# Nanobody variants against the calcium-binding protein NCS-1

Target, NCS-1: MGKSQSKLTTEELRELQECTKFDRKELQQWYKGFIKDCPSGELDKPEFQKIYKQFFPFGDPSTFADHVFKVFDANGNGKIEFKEFIVALSVTSRGELEDKLKWAFQLYDIDDNNSITFDEMLSIVDAIYKMVGTMVKLPPDEDTPEKRVTKIFSLMDKDKNGELTFEEFKEGSLKDPTIVQALSLYDGLV

Starting nanobody, numbered sequentially rather than by an antibody scheme: QVQLQESGGGLVQAGDSLRLSCAASGRTISSLFIGWFRQAPGKEREFVAASALGENYADSVKGRFTISRNNAKNTVYLQMNSLKPEDTAVYYCVAAGSLLEFSFLKRSDGGYWGQGTQVTVSS

Structure prediction before any mutation:
């Protein structure tokens, strides 16, 4: 990325078009906004948490924001650059269902070991519930984090070992429209 | 992909009410984070209200403004009560796929924006 440039270069646009579903005009529009809010070209974790607090002022969004930050921070350097930002937005806002499921799997797979334990999923769902609080009316059979995670695992964990591989996660989501609907309910939080 | 058209703005007196409408086309609003921003002359855009996982409002409008949606008509509404001169602005309907998209729309040309509708509140 250029320093305090007002526009992405032609080479930067080409690279971002290859890895996102945004066209050149859209990429320039997002870049302009990103640099206005993050003049350094980098978004750190405290700034990321503030974004969530603006929309959930009566909840506690800090834990959820930290989990999302880790997924956005693809190179693990503690900062989100425009490329990482726009790639994640492309997946979450314009991705195909499988791409969205891969992103969701990465969010739940806190240890990044290619499986989701019950406790890992519970951590993320609990963070979501703490963030939204009473802003969202939840179905009675999913009105606690434990109920929701138990329901998901009962439908997806084929060998009952308390862990989900991506394939189990994907197959369960595709087979049960209720699970796809539940995942879609909160995918806009990122 | 998404086109937004606002209506319902106008000139009113302090204390009056107005209802803004935002009709969407190209995509169903059930899959979108939709809301309202406003911009007064010489000021930055500011968040007003959002409808997605629930209703969120800027502190300056809480208790006075109500956002709602009609998915069948693919339309979002902003009911504005007890209007004040400070509410004078161009009101923009905006759609995004996520919360983070909304957070950067304050100073961005990103996302999907309507043309805006003027609301003027005289004292």
């Amino acid at each position: 990325m250029g320093k305090s440039q007002s526009k992405l270069t032609t080479e930067e646009l080409r690279e971002l078009q290859e890895c996102t579903k945004f066209d050149r005009k859209e990429l320039q529009q997002w870049y302009k906004g990103f640099i206005k809010d993050c003049p350094s070209g980098e978004l750190d974790k405290p700034e990321f948490q503030k974004i969530y607090k603006q929309f959930f002022p009566f909840g506690d969004p800090s834990t959820f924001a930290d989990h999302v930050f880790k997924v956005f921070d693809a190179n693990g350097n503690g900062k989100i650059e425009f490329k990482e930002f726009i790639v994640a937005l492309s997946v979450t806002s314009r991705g195909e269902l499988e791409d969205k499921l891969k992103w969701a799997f990465q969010l739940y797979d806190i240890d990044d070991n290619n499986s989701i334990t019950f406790d890992e999923m519970l951590s993320i769902v609990d963070a979501i519930y703490k963030m939204v609080g009473t802003m969202v009316k939840l179905p009675p059979d999913e009105d606690t984090p434990e109920k929701r995670v138990t329901k998901i695992f009962s439908l997806m964990d084929k060998d009952k070992n308390g862990e989900l591989t991506f394939e189990e996660f994907k197959e369960g989501s595709l087979k049960d429209p209720t699970i796809v609907q539940a995942l879609s309910l909160y995918d806009g939080l990122v | 992909q998404v086109q937004l058209q606002e209506s319902g703005g106008g000139l009113v007196q302090a204390g009056d009410s107005l209802r803004l409408s935002c009709a969407a086309s190209g995509r169903t609003i059930s899959s979108l984070f939709i809301g309202w921003f406003r911009q007064a002359p010489g000021k930055e855009r500011e968040f007003v209200a959002a409808s997605a996982l629930g209703e969120n409002y800027a502190d300056s409008v809480k208790g006075r403004f109500t956002i709602s949606r009609n998915n069948a008509k693919n339309t979002v509404y902003l009911q504005m009560n007890s209007l004040k001169p400070e509410d004078t602005a161009v009101y923009y309907c905006v759609a995004a796929g996520s919360l983070l998209e909304f957070s950067f729309l304050k100073r961005s040309d990103g996302g999907y924006w309507g043309q805006g509708t003027q609301v003027t509140v005289s004292s």

All structures and binding effects described here were computed, and none was measured.

## CDR3 and the helix bearing target W30

G110A left predicted binding about the same. The binder's G110, in CDR3, had only grazed target Q29 and W30, whereas the alanine methyl rested against W30. Binder A50 and N56 also reached target F55. These small additions brought no evident benefit, and the starting design remained the current lead.

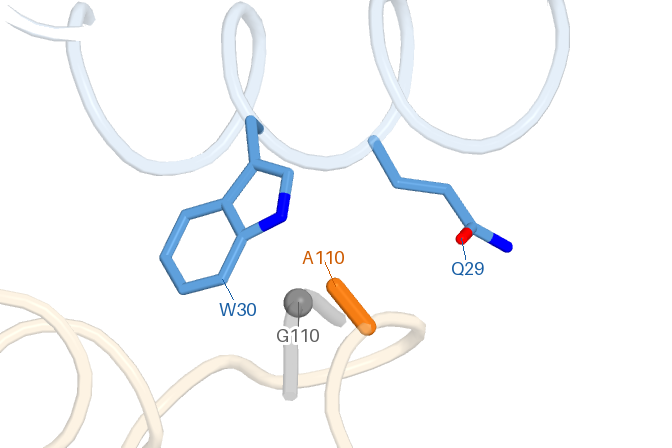
G110A beside target Q29 and W30, with the old side chain in gray, the new one in orange and target residues in blue. Throughout, dashed lines are the polar contacts of just the one model drawn; the text goes by what most predictions agree on, which may be fewer bonds.

With L105V, predicted binding was essentially unchanged. The CDR3 leucine had lain against target W30, which the shorter valine hardly reached. Elsewhere, binder E44 formed a salt bridge with target K36 and binder L53 met target F56, possibly offsetting the loss. Leucine was retained.

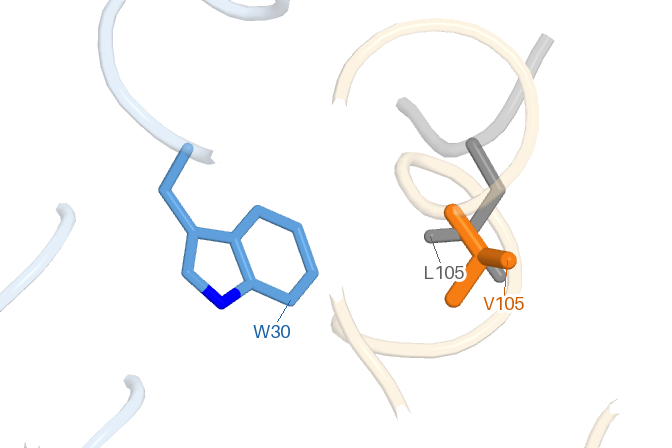
L105V next to target W30.

The CDR3 pair F102W/F104N weakened predicted binding. Binder F102 had touched target F55, while F104 had occupied a hydrophobic pocket formed by target W30, F34, I51 and F85. The variant could not be placed reliably, so its contacts were unknown. A small polar amide would be a poor substitute for a ring in that pocket, but the larger tryptophan could also have been responsible.

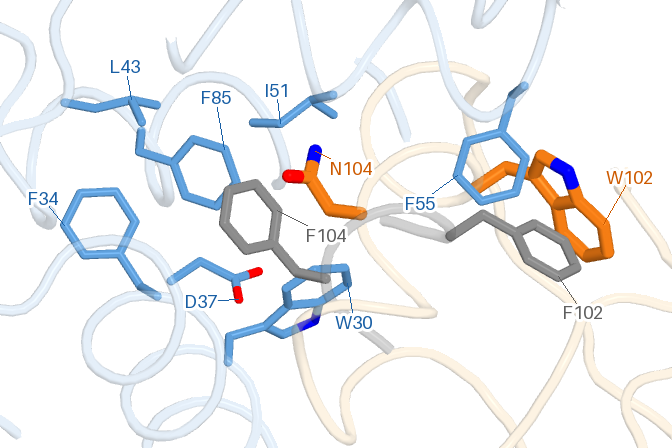
F104N and F102W among target residues including W30, F34, I51, F55 and F85.

Predicted binding was also weaker for R107W/G110V, both in CDR3. Binder R107 had formed a salt bridge with target D37, and G110 had sat at the edge of target Q29 and W30. No dependable binding geometry emerged. Removal of the positive charge or crowding by the branched valine might explain the result, and the pair was dropped.

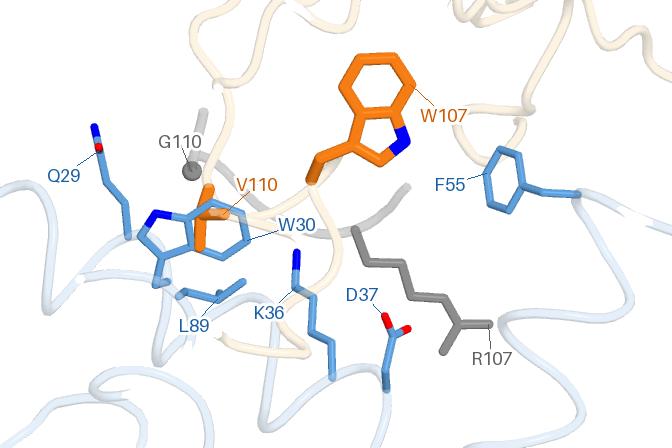
R107W and G110V laid onto the earlier design's pose, near target Q29, W30, K36 and D37.

## CDR2 and CDR3 along the hydrophobic surface

L53W/D109L made no appreciable difference to predicted binding. In CDR2, L53 had contacted target L185 and L189, and tryptophan extended that reach to F56, V132 and V136. In CDR3, leucine at 109 kept the contact with target Q29 but lost the aspartate's salt bridge to K32. The gain and loss may have cancelled, or neither may have mattered much. The current lead was unchanged.

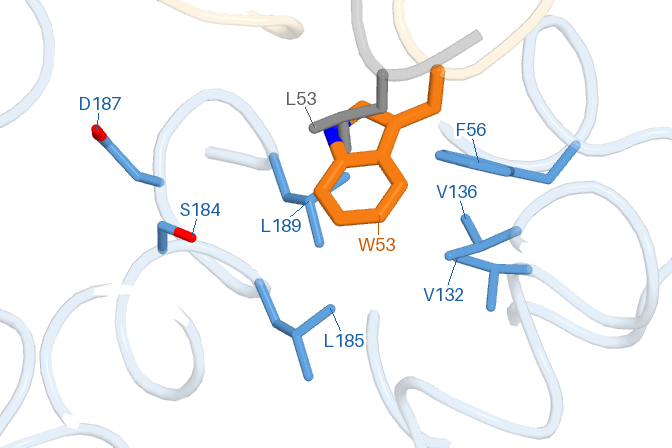
L53W among target residues including F56, V132, V136, L185 and L189.

Weaker predicted binding followed L105F/G111I. Both CDR3 positions had faced target W30, the leucine closely and the glycine only marginally. The variant's placement was too uncertain to show new contacts. A rigid ring and a branched side chain may have been too much bulk there, or the loop may have needed glycine's backbone freedom. Neither substitution was kept.

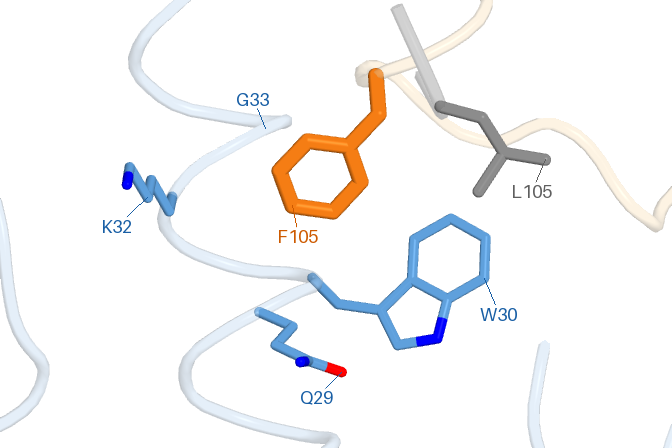
L105F near target Q29, W30, K32 and G33.

A52L/S103L made predicted binding much stronger. Binder A52, in CDR2, had made no consistent contact, but leucine reached target F55. In CDR3, S103 had touched only F55, and leucine there engaged both target Y52 and F55. Aliphatic side chains suit such aromatic surfaces, and covering them more fully probably helped, although the two substitutions were not tested separately.

The surrounding contacts shifted too. Binder L99 left target Y52 and F55, binder L53 moved from target L189 to V132, binder K62 met target F58, and binder S98 gained a hydrogen bond to target T92. This variant became the current lead.

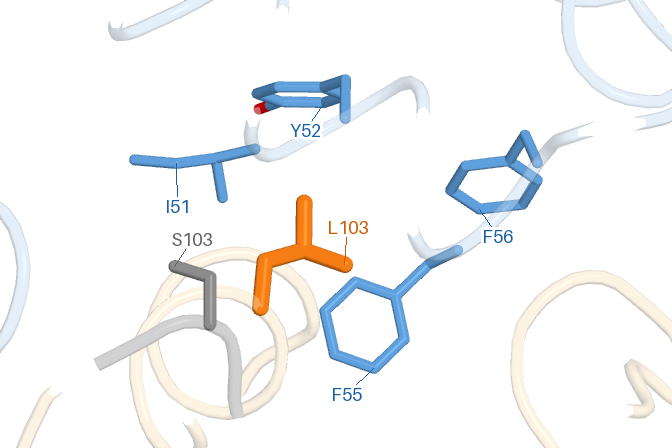
S103L beside target I51, Y52, F55 and F56.

For L52M/G110L, predicted binding was weaker than for the new lead. Methionine at binder position 52 added target F56 to the existing F55 contact, and leucine at 110 spread over target E26, Q29 and W30. However, hydrogen bonds were lost from binder N56 to the target F55 backbone, from binder S98 to target T92, and from binder E101 to target S93. The added bulk may have displaced the loops enough to outweigh the extra packing, and the variant was set aside.

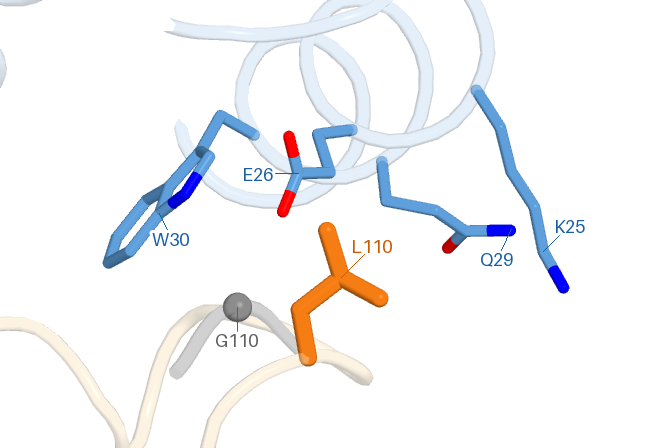
G110L near target K25, E26, Q29 and W30.

Predicted binding held steady with L53I. The CDR2 leucine had contacted target V132, and isoleucine touched F56 and V136 as well. As with tryptophan earlier, broader hydrophobic contact brought no clear gain, suggesting a permissive position. Leucine stayed.

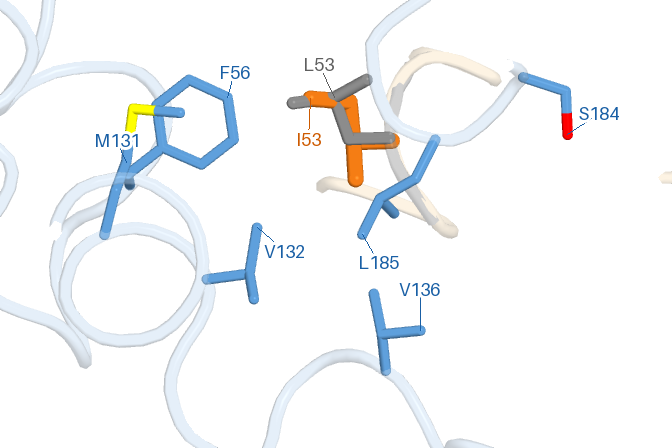
L53I among target residues including F56, V132 and V136.

I34V/N56Q strengthened predicted binding. Neither isoleucine nor valine at binder position 34, in CDR1, made a lasting target contact. In CDR2, N56 had hydrogen-bonded to the backbone of target F55, whereas the longer glutamine lay against F55 and F56. Binder L99 also gained a backbone hydrogen bond with target G188. Glutamine's extra methylene may have suited the aromatic patch, but an indirect effect of valine could not be excluded. Both substitutions entered the current lead.

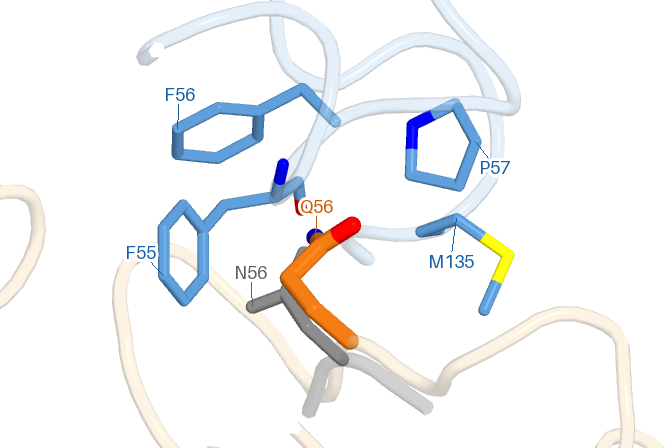
N56Q beside target F55, F56, P57 and M135.

## The CDR3 tip and neighboring CDR2

Predicted binding became much weaker with Q56N/E101P. Binder Q56 had contacted target F55 and F56, while E101, in CDR3, had touched target W30 and hydrogen-bonded to S93. The variant had no trustworthy placement. Earlier leads had accommodated asparagine at 56, so proline seemed the likelier cause, since it removes the hydrogen-bonding side chain and constrains the backbone. The pair was discarded.

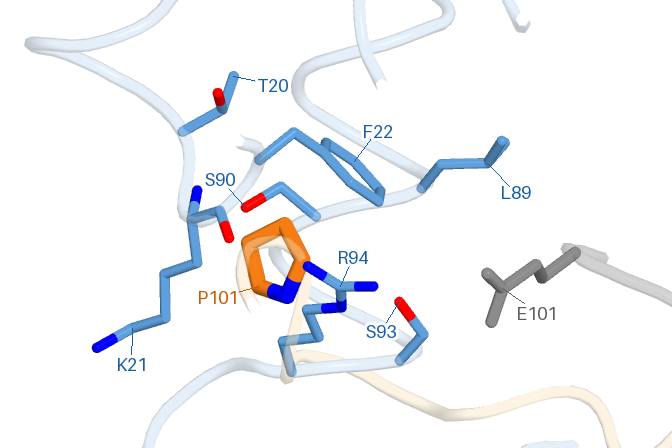
E101P laid onto the earlier design's pose, near target residues including L89, S90, S93 and R94.

L53K/L103Y gave far weaker predicted binding. Binder L53 had lain against target V132 and L189, but lysine only brushed S184 and D187. Tyrosine at 103 kept target Y52 and F55 and added F56. Meanwhile, binder S98 lost target T92, and binder Q56 exchanged its contact with target F56 for a hydrogen bond to the F55 backbone. A charge may have been unsuitable where hydrophobic residues had been tolerated, or the larger tyrosine may have shifted CDR3. Both leucines were retained.

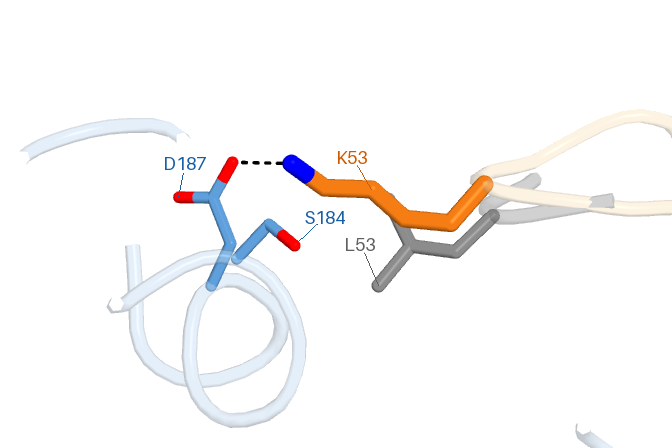
L53K near target S184 and D187, with the old binder laid onto the new pose.

The CDR3 variant S98V/L103K was also predicted to bind much more weakly. Binder S98 had hydrogen-bonded to target T92 and touched S93, and L103 had covered target Y52 and F55. The new contacts could not be determined with confidence. Valine lacks serine's hydroxyl, and lysine would bring a charge to a largely nonpolar patch, so either could have contributed. The current lead stood.

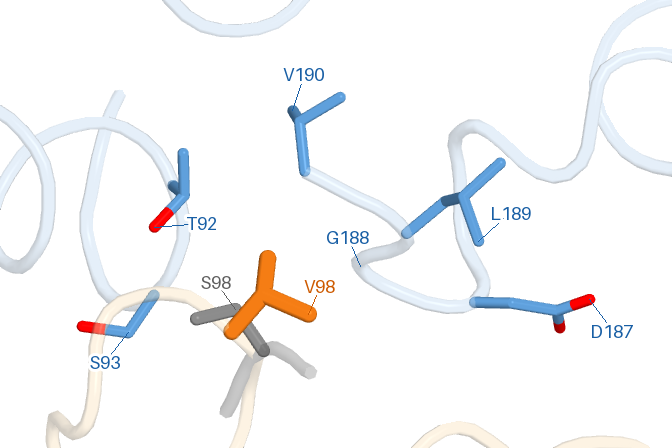
S98V laid onto the earlier design's pose, near target residues including T92, S93 and V190.

## The surfaces around target W30 and F55

G110F alone made predicted binding much weaker. Where the binder's glycine had skimmed target Q29 and W30, phenylalanine contacted both, so the contacts did not explain the loss. Limited room or strain in the loop would fit the whole series: alanine was tolerated, while every variant with a larger residue here had weaker predicted binding. Glycine was kept.

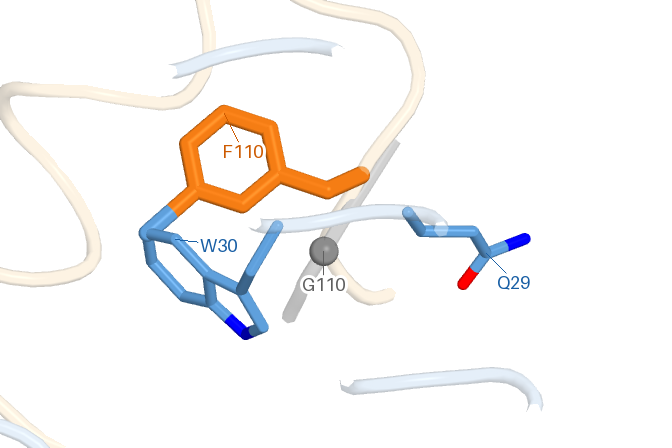
G110F beside target Q29 and W30.

Stronger predicted binding came with L105M. Methionine contacted target W30, as leucine had. Nearby, binder R107 gained contact with target K36, and binder S108 formed a hydrogen bond to the backbone of target Q29. The flexible, unbranched side chain may have let CDR3 settle against this helix in a way that leucine, valine and phenylalanine had not. The variant became the current lead.

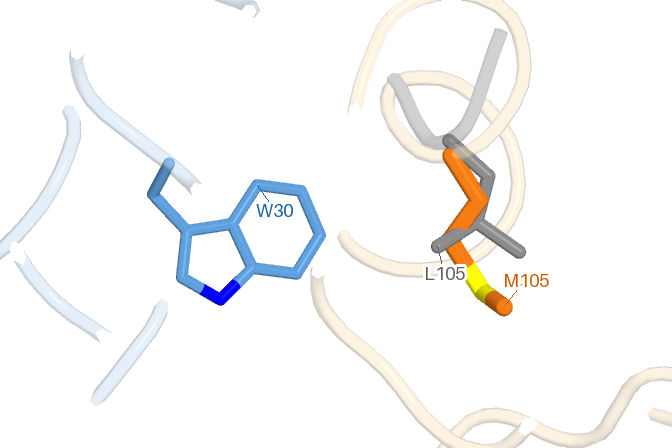
L105M next to target W30.

With Q56V/G111W, predicted binding was far weaker. Binder Q56 had touched target F56, whereas valine met F55, P57 and M135. Tryptophan at 111 reached target E26 and R94, where glycine had only approached W30. Binder L100 and R107 found new partners, but binder F37 lost target F55, and binder D59 and K62 lost target F58. This suggested that the nanobody had shifted, though neither substitution could be singled out. The pair was not carried forward.

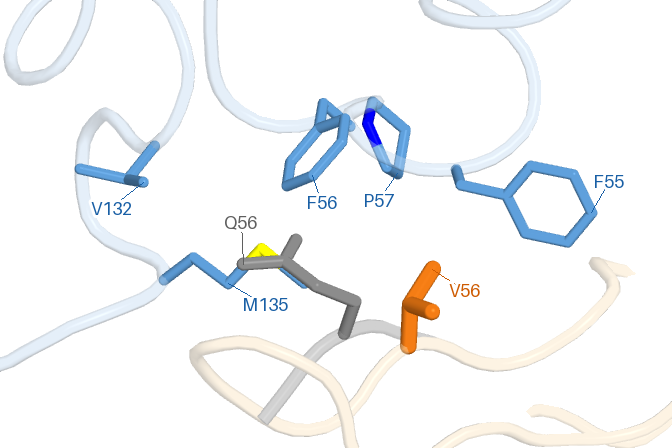
Q56V among target F55, F56, P57, V132 and M135.

## The whole interface

The best design overall carried I34V/A52L/N56Q/S103L/L105M. Its predicted binding was much stronger than that of the starting nanobody, and its interface was modelled with confidence.

Final nanobody: QVQLQESGGGLVQAGDSLRLSCAASGRTISSLFVGWFRQAPGKEREFVAASLLGEQYADSVKGRFTISRNNAKNTVYLQMNSLKPEDTAVYYCVAAGSLLEFLFMKRSDGGYWGQGTQVTVSS

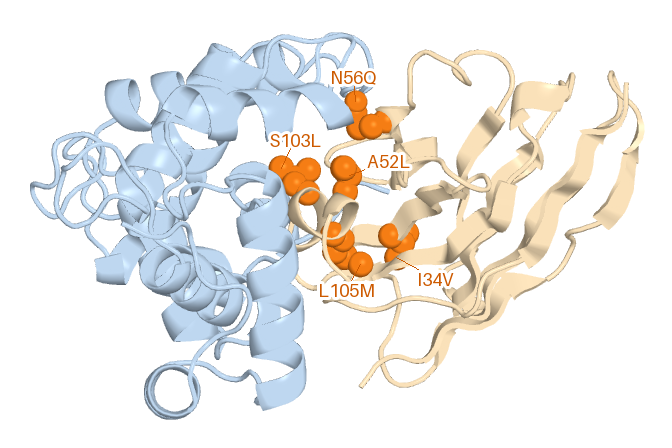
The final complex, with the target in pale blue, the binder in pale orange and side chains that differ from the start as orange spheres.

The predictions favor a binder that covers NCS-1's hydrophobic surface with nonpolar side chains of fitting size. In the final model, binder F104 sat among target L43, F48, I51 and F85, and binder L100, which was never varied, met target F72, A88 and L89. Target F55 was surrounded by binder F37, F47, L52, F102 and L103. Leucines at binder positions 52 and 103 together gave the largest predicted gain.

Around that core, the predictions favor methionine at binder position 105 against target W30, a hydrophobic residue at 53, and glutamine at 56 together with valine at 34. They also support keeping binder S98, E101 and R107 near target T92, S93 and D37, respectively, although these were only replaced in pairs of substitutions.

The clearest thing to avoid is bulk at binder position 110, where glycine or alanine was sufficient. On the less direct evidence of paired substitutions, the predictions also disfavor large residues at 111, lysine at 53 or 103, proline at 101 and asparagine at 104. Extra contacts alone did not ensure stronger predicted binding, particularly when existing hydrogen bonds or packing were lost.